The starting design is a nanobody modelled against a DeoR family transcriptional regulator. All structures and outcomes here are computed predictions, untested by experiment.

Target: MTLYNARDEARPPEPWENNMNERQLKALEYVQRNGSISNGDYRQLCQHVGPETLRLDLSDLVNKGVLLKIGDKRGTRYILK

Starting nanobody: QVQLQESGGGLVQAGGSLRLSCAASRSVFVTLSINWYRQPPGMQRELVATIDLISNTNYADSVKGRFTISRDRARNTVYLQMNSLKPEDTGVYYCNAVVRSPDSRGAEDYWGQGTQVTVSS

This is the structural model for those sequences.
Amino acid sequence: MTLYNARDEARPPEPWENNMNERQLKALEYVQRNGSISNGDYRQLCQHVGPETLRLDLSDLVNKGVLLKIGDKRGTRYILK
Amino acid sequence: QVQLQESGGGLVQAGGSLRLSCAASRSVFVTLSINWYRQPPGMQRELVATIDLISNTNYADSVKGRFTISRDRARNTVYLQMNSLKPEDTGVYYCNAVVRSPDSRGAEDYWGQGTQVTVSS
């Protein structure tokens, strides 16, 4: 549940605000702090998680329009729109 | 915790322009939105403009076409460009950040101290 202020006409929830898991929130915090995140950075953030799950996390954020995928192959990074 | 500092307020004649800035401290929170509110004399605080994490914007009807919210991510600063100012735009303008910890399901609000905007006839 999100609380903004006493006047509840403030703003509707954005589609991306729902259904983000804890790992994805860590990825977004990392991008805010560092400007971008790579698959390698994400693996370091979430060492207990398999690489396929991590790739799907980032792909989901791209599909939701939260992140943009830039670069190619081993130079792939993700940034905020 | 997030610290917010507004600047750019002042006295301006009707039809003039001002640009407000809201500088946010670095934090471990995901910033869901940065918002501008205003409190006119003797009235309740009201939402003016929003910019969310992915730069979607929204405006109160009373300011559409005159005000523009924008962001410089490198400086962690949000701006409110206010053009064609009217006396009814007079008030204290507050910056608000809605943030979320990766460790928490709840969002939190942080507020600046406000900057006075006075628009004379």

Numbering runs sequentially along each chain, with no antibody scheme. The nanobody's CDR1 lies along a target helix, with Val30 against Leu25, Leu28 and Glu29, and the backbone of Phe29 and Thr31 hydrogen-bonded to Gln32. Binder Leu32, Asp52, Leu53 and Ile54 gather around target Trp16. Framework Arg73 reaches target Leu80 and Lys81, while CDR3 rests on Leu25. Binder Asp52 and Asp103 lie near target Glu14 and Glu22, respectively.

Each candidate is made from and compared with the template, the best design so far.

## Candidate 1

Is the p.Thr31His variant a weaker or stronger partner for the target? Weaker, the prediction suggests. Thr31 in CDR1 bonds to target Gln32 through its backbone, but with histidine no reliable placement emerges. The ring may suit this stretch of loop poorly.

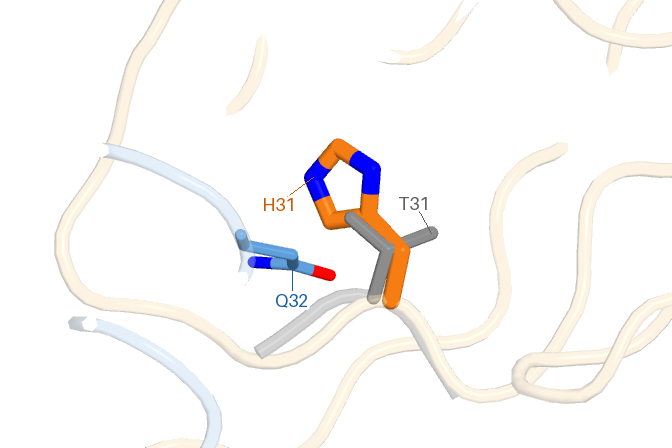
The p.Thr31His mutation near target Gln32, with the old side chain gray, the new one orange and target residues blue. These views use one predicted model apiece and draw its polar contacts as dashes; the text counts only contacts that most of the models share.

## Candidate 2

What is the expected binding outcome of p.Leu32Phe? Probably little change. Leucine in this CDR1 position touches target Trp16; phenylalanine also reaches Glu17 and Leu25 as the binder shifts. A larger hydrophobic group seems tolerated without benefit, so leucine stays.

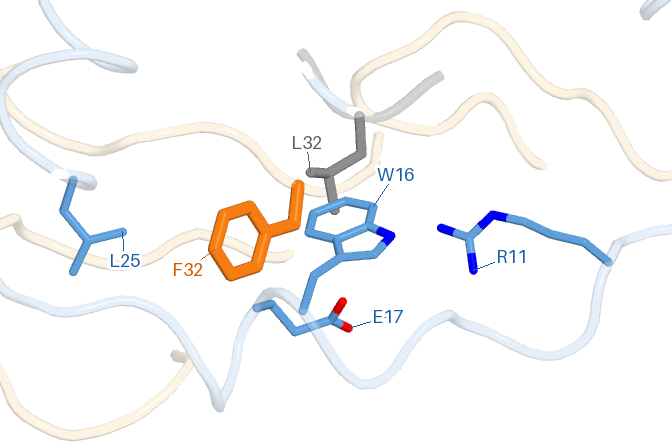
The p.Leu32Phe mutation with target Arg11, Trp16, Glu17 and Leu25.

## Candidate 3

How should p.Val28Leu/p.Leu32Ser affect complex formation? It is predicted to be strongly disfavoured, leaving the binding mode uncertain. In CDR1, Val28 only grazes target Glu29 and Arg33, whereas Leu32 lies against Trp16. Removing that hydrophobic cover is a plausible cause, though neither mutation is tested alone.

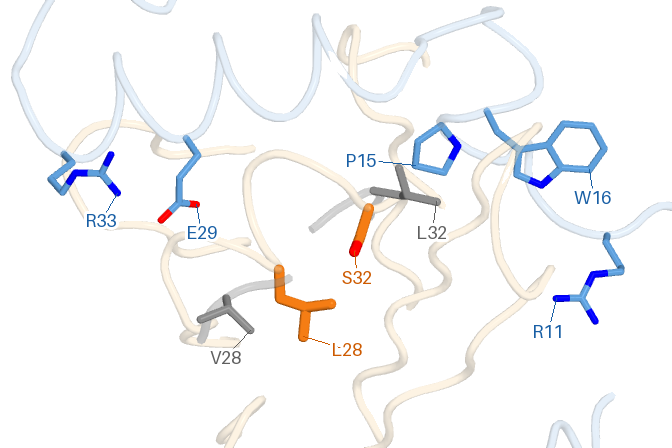
The p.Val28Leu/p.Leu32Ser mutations with target Trp16, Glu29 and Arg33.

## Candidate 4

What effect should p.Ile54Tyr/p.Ser55Asn have on binding? It is expected to diminish greatly. In CDR2, Ile54 nestles against target Trp16 and Val66, and Ser55 skims Lys81. The variant has no dependable pose. Tyrosine may be too bulky, but asparagine could contribute.

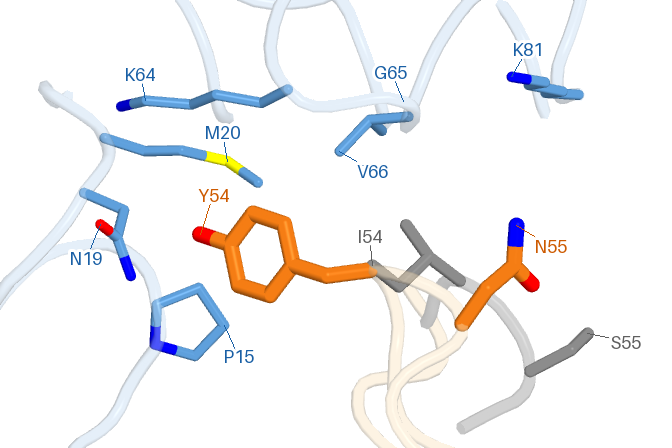
The p.Ile54Tyr/p.Ser55Asn mutations with target Met20, Val66 and Lys81.

## Candidate 5

Does binding go down after p.Ile54Trp? Yes, it is predicted to fall sharply, again without a trustworthy pose. This lone mutation suggests that the space beside target Trp16 and Val66 accepts a compact aliphatic group but not a large ring.

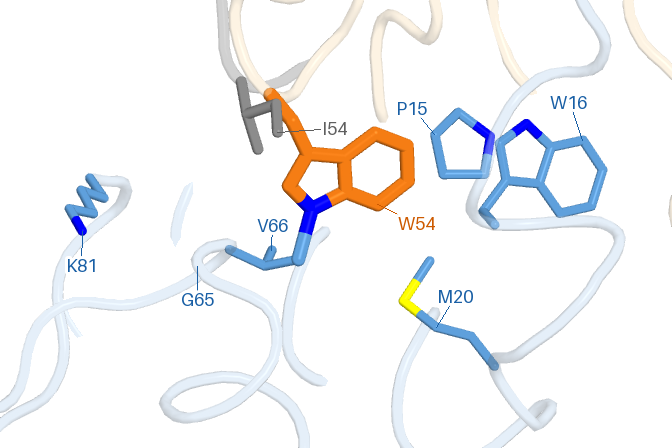
The p.Ile54Trp mutation with target Trp16, Met20 and Val66.

## Candidate 6

Does p.Val28Pro/p.Asp52Ser make a weaker or stronger partner? Stronger, by prediction. In CDR2, Ser52 hydrogen-bonds to target Glu14, where aspartate sets one negative charge near another. Pro28 only brushes target Glu29. The binder shifts, bringing its Leu32 to target Glu17 and its Ser33 into a hydrogen bond with Arg11. Relieved repulsion is a likely reason, although proline may help shape CDR1. This pair becomes the template.

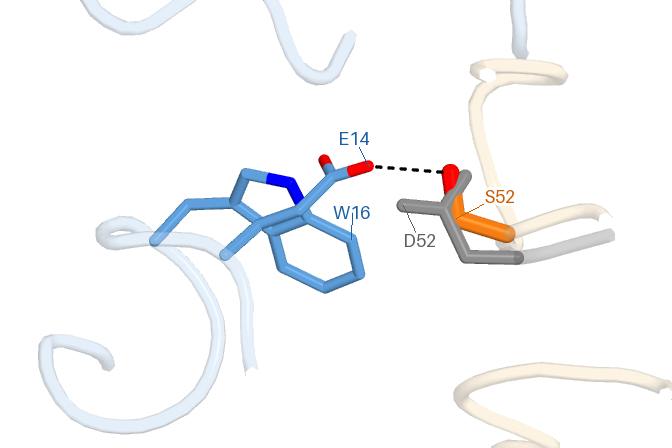
The p.Asp52Ser mutation with target Glu14 and Trp16.

## Candidate 7

What binding outcome is expected from p.Ser33Gln? Probably diminished binding. Glutamine in this CDR1 position still touches target Arg11 but lacks serine's hydrogen bond. Binder Leu47 and Thr50 lose Arg11, and Ser55 loses its bond to the target's Lys81 backbone. The longer side chain may push the surfaces out of register.

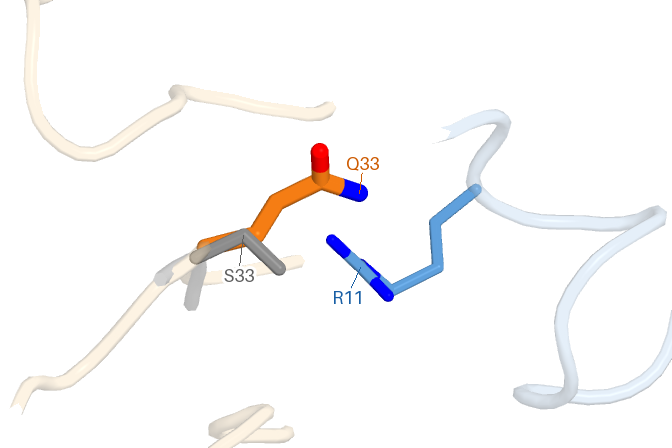
The p.Ser33Gln mutation with target Arg11.

## Candidate 8

What does p.Ser104Asp do to complex formation? It is predicted to leave it essentially unaffected. Neither residue makes lasting target contact from this CDR3 position. A shift lets binder Tyr37 bond to the target's Glu9 backbone, but the template stands.

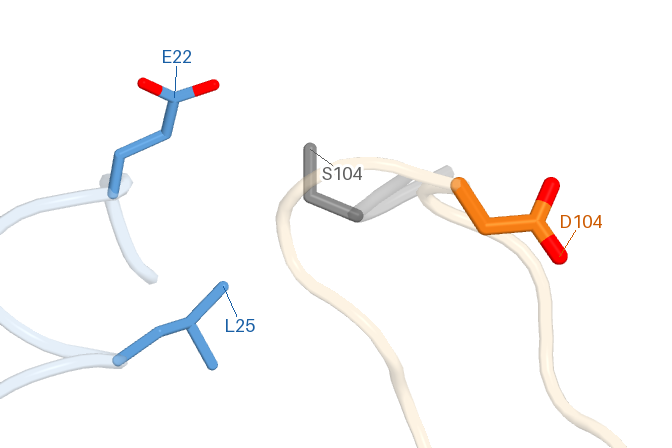
The p.Ser104Asp mutation with target Glu22 and Leu25.

## Candidate 9

What is the effect of p.Ser52Lys on binding? It is expected to diminish. Lysine trades serine's hydrogen bond to target Glu14 for one to the Pro12 backbone and a salt bridge with Glu17. The binder moves: its Tyr37 and Asn96 bond to target Arg11, but its Leu32 leaves Trp16 and its Ser33 leaves Arg11. Complementary charge apparently cannot repay the disturbed fit.

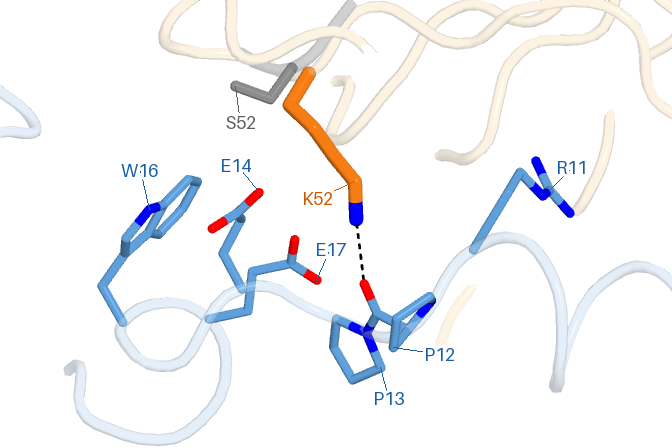
The p.Ser52Lys mutation with target Arg11, Pro12, Glu14, Trp16 and Glu17.

## Candidate 10

After p.Arg26Gly/p.Ile54Leu, does binding go down? Yes, a drop is predicted. Glycine removes a faint CDR1 contact with target Gln32, while leucine keeps Trp16 and Val66. CDR1 gains contacts along the target helix, but binder Leu47 loses Arg11 and Ser55 loses Lys81. Either mutation could be responsible.

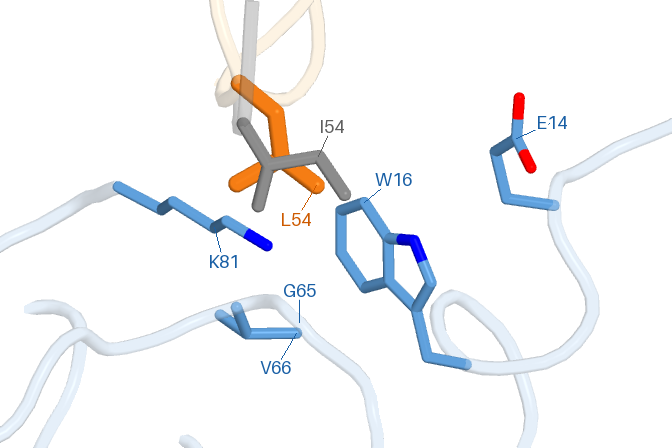
The p.Ile54Leu mutation with target Trp16, Val66 and Lys81.

## Candidate 11

Is p.Thr31Ile a weaker or stronger partner? Stronger, as modelled. The backbone bond to target Gln32 persists, and a shift brings binder Asn35 against Arg11, Ser52 against Glu14, and Tyr37 into a bond with the Glu9 backbone. Isoleucine shares threonine's β-branching, which histidine lacks, so it may preserve the loop's shape while adding hydrophobic surface. It joins the template.

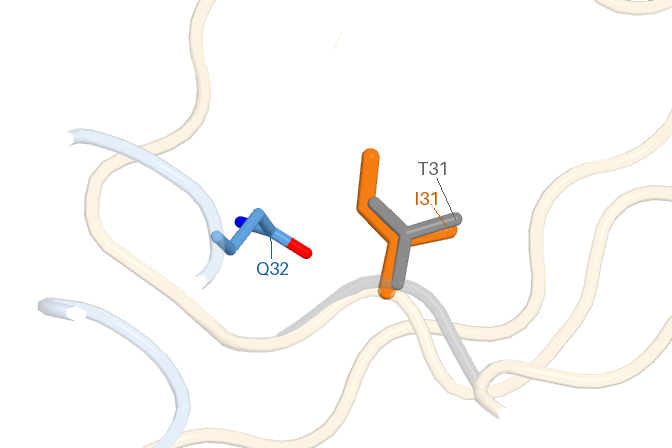
The p.Thr31Ile mutation with target Gln32.

## Candidate 12

What is the expected outcome of p.Ser33Ile? Probably greatly diminished binding. Isoleucine cannot make serine's hydrogen bond and only grazes target Arg11 and Glu17. Binder Arg26 gains a bond to the target's Arg33 backbone, but Asn35 and Leu47 lose Arg11, and Tyr37 loses Glu9. As with glutamine, extra bulk seems to unsettle the fit around Arg11.

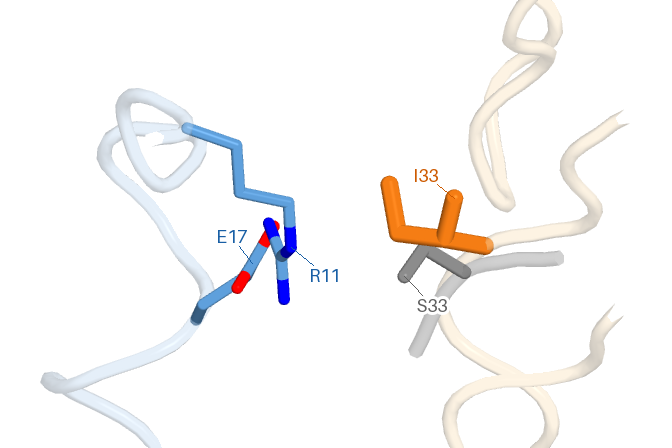
The p.Ser33Ile mutation with target Arg11 and Glu17.

## Candidate 13

How should p.Ser52Asp/p.Asp103Ser affect complex formation? It is predicted to be heavily disfavoured. Asp52 replaces the hydrogen bond to target Glu14 with like-charge repulsion, and Ser103 gives up a marginal CDR3 contact with Glu22. Binder Asn35 and Leu47 part from target Arg11, and Tyr37 from Glu9. The restored charge is the likelier cause, though it is not isolated.

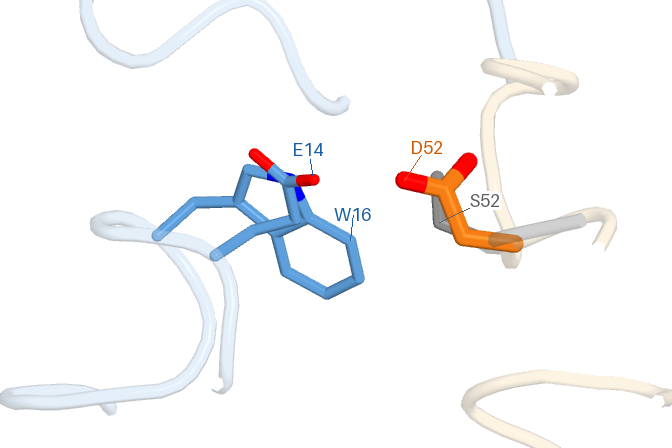
The p.Ser52Asp mutation with target Glu14 and Trp16.

## Candidate 14

What effect should p.Leu53Ile have? It is expected to weaken binding. Both isomers touch target Trp16 and Leu80 from CDR2, but binder Leu32 now loses Trp16, while Ile54 picks up Lys81. Branching closer to the backbone may disturb the cluster around the tryptophan.

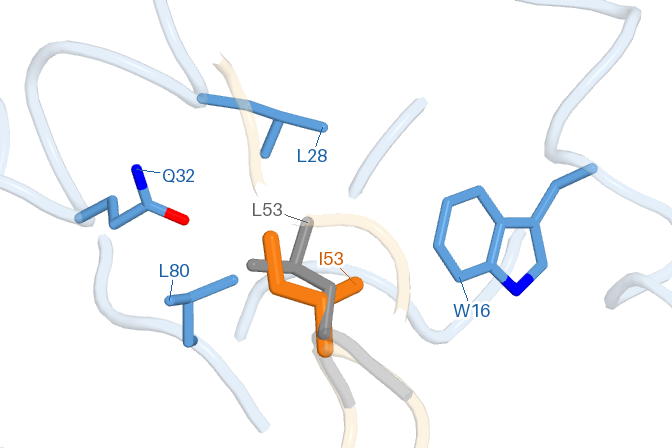
The p.Leu53Ile mutation with target Trp16, Leu28, Gln32 and Leu80.

## Candidate 15

Does binding go down after p.Phe29Gly? No, it is predicted to rise. Phe29 engages target Gln32 through its backbone; glycine keeps that bond and adds one to Glu29. Binder Ile31 now leans on Gln32, although Ser33 loses its hydrogen bond to target Arg11. Glycine's flexibility may let CDR1 settle closer to the helix. The mutation enters the template.

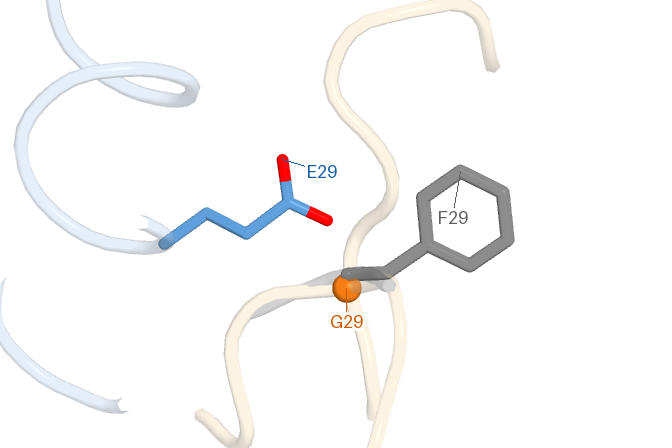
The p.Phe29Gly mutation with target Glu29.

## Candidate 16

Is p.Gly29Ser/p.Ser52Asp a weaker or stronger partner? Much weaker, the prediction indicates, with no credible placement. Serine may restrict the backbone that bonds to target Glu29 and Gln32, while aspartate returns a negative charge to the position facing Glu14. Their effects cannot be separated.

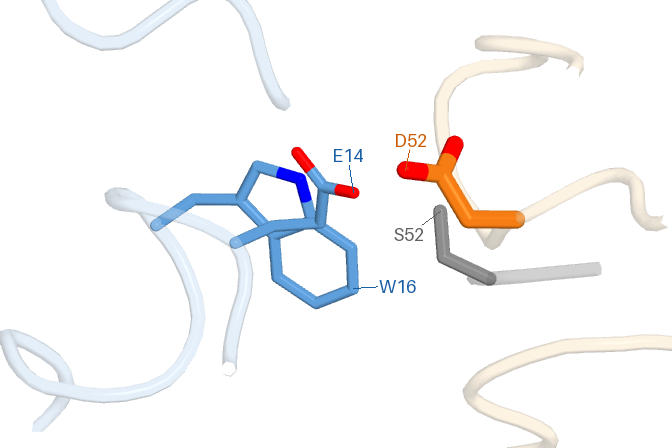
The p.Ser52Asp mutation with target Glu14 and Trp16.

## Candidate 17

What is the expected binding outcome of p.Asn58Asp? Probably diminished binding. Asparagine in CDR2 rests on target Pro12, whereas aspartate merely brushes Thr2. Binder Ser33 regains its bond to target Arg11, but Asn35 and Val98 lose that arginine, and Ser52 fits less closely against Glu14. Added negative charge may be unwelcome near this glutamate-rich loop.

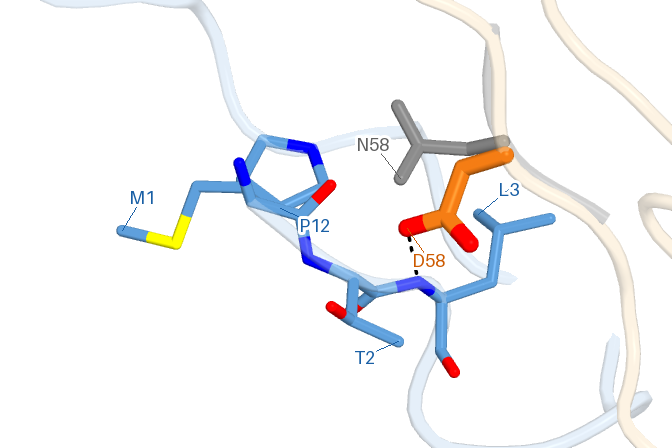
The p.Asn58Asp mutation with target Thr2 and Pro12.

## What the target asks of a binder

The best design is candidate 15, carrying p.Val28Pro/p.Phe29Gly/p.Thr31Ile/p.Asp52Ser. Its interface is confidently modelled, and it is predicted to bind far better than the start.

Final nanobody: QVQLQESGGGLVQAGGSLRLSCAASRSPGVILSINWYRQPPGMQRELVATISLISNTNYADSVKGRFTISRDRARNTVYLQMNSLKPEDTGVYYCNAVVRSPDSRGAEDYWGQGTQVTVSS

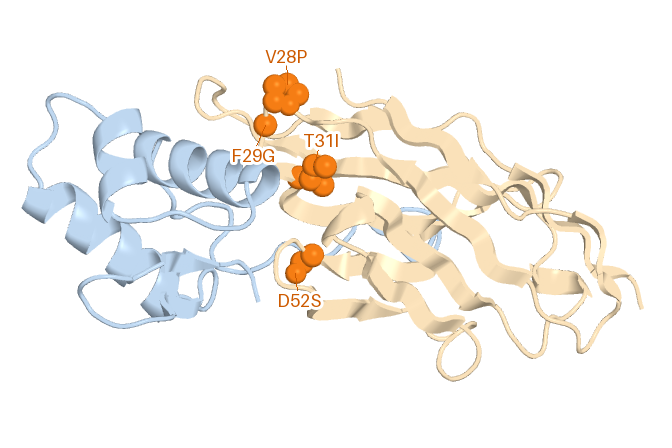
The whole final complex, with the target pale blue, the binder pale orange and side chains that differ from the start as orange spheres.

Along the target helix, the predictions favour a CDR1 whose backbone reaches Glu29 and Gln32, with glycine at binder position 29 and β-branched isoleucine at 31. Binder Val30, Arg100 and Pro102 cover target Leu25, and Arg73 holds Leu80 and Lys81, though none of these binder positions is varied.

Around target Trp16, they favour hydrophobic side chains of the appropriate shape: leucine or phenylalanine at binder position 32, leucine at 53 and isoleucine at 54. Facing target Glu14, position 52 does best with small, neutral serine. Serine also suits 33, probably more for its size than its hydrogen bond, leaving binder Asn35, Leu47, Thr50 and Val98 to surround target Arg11.

The predictions argue against histidine at binder position 31, bulk at 33, large rings at 54, charge at 52 and aspartate at 58. A new salt bridge or hydrogen bond seems to offer little when the surrounding fit suffers.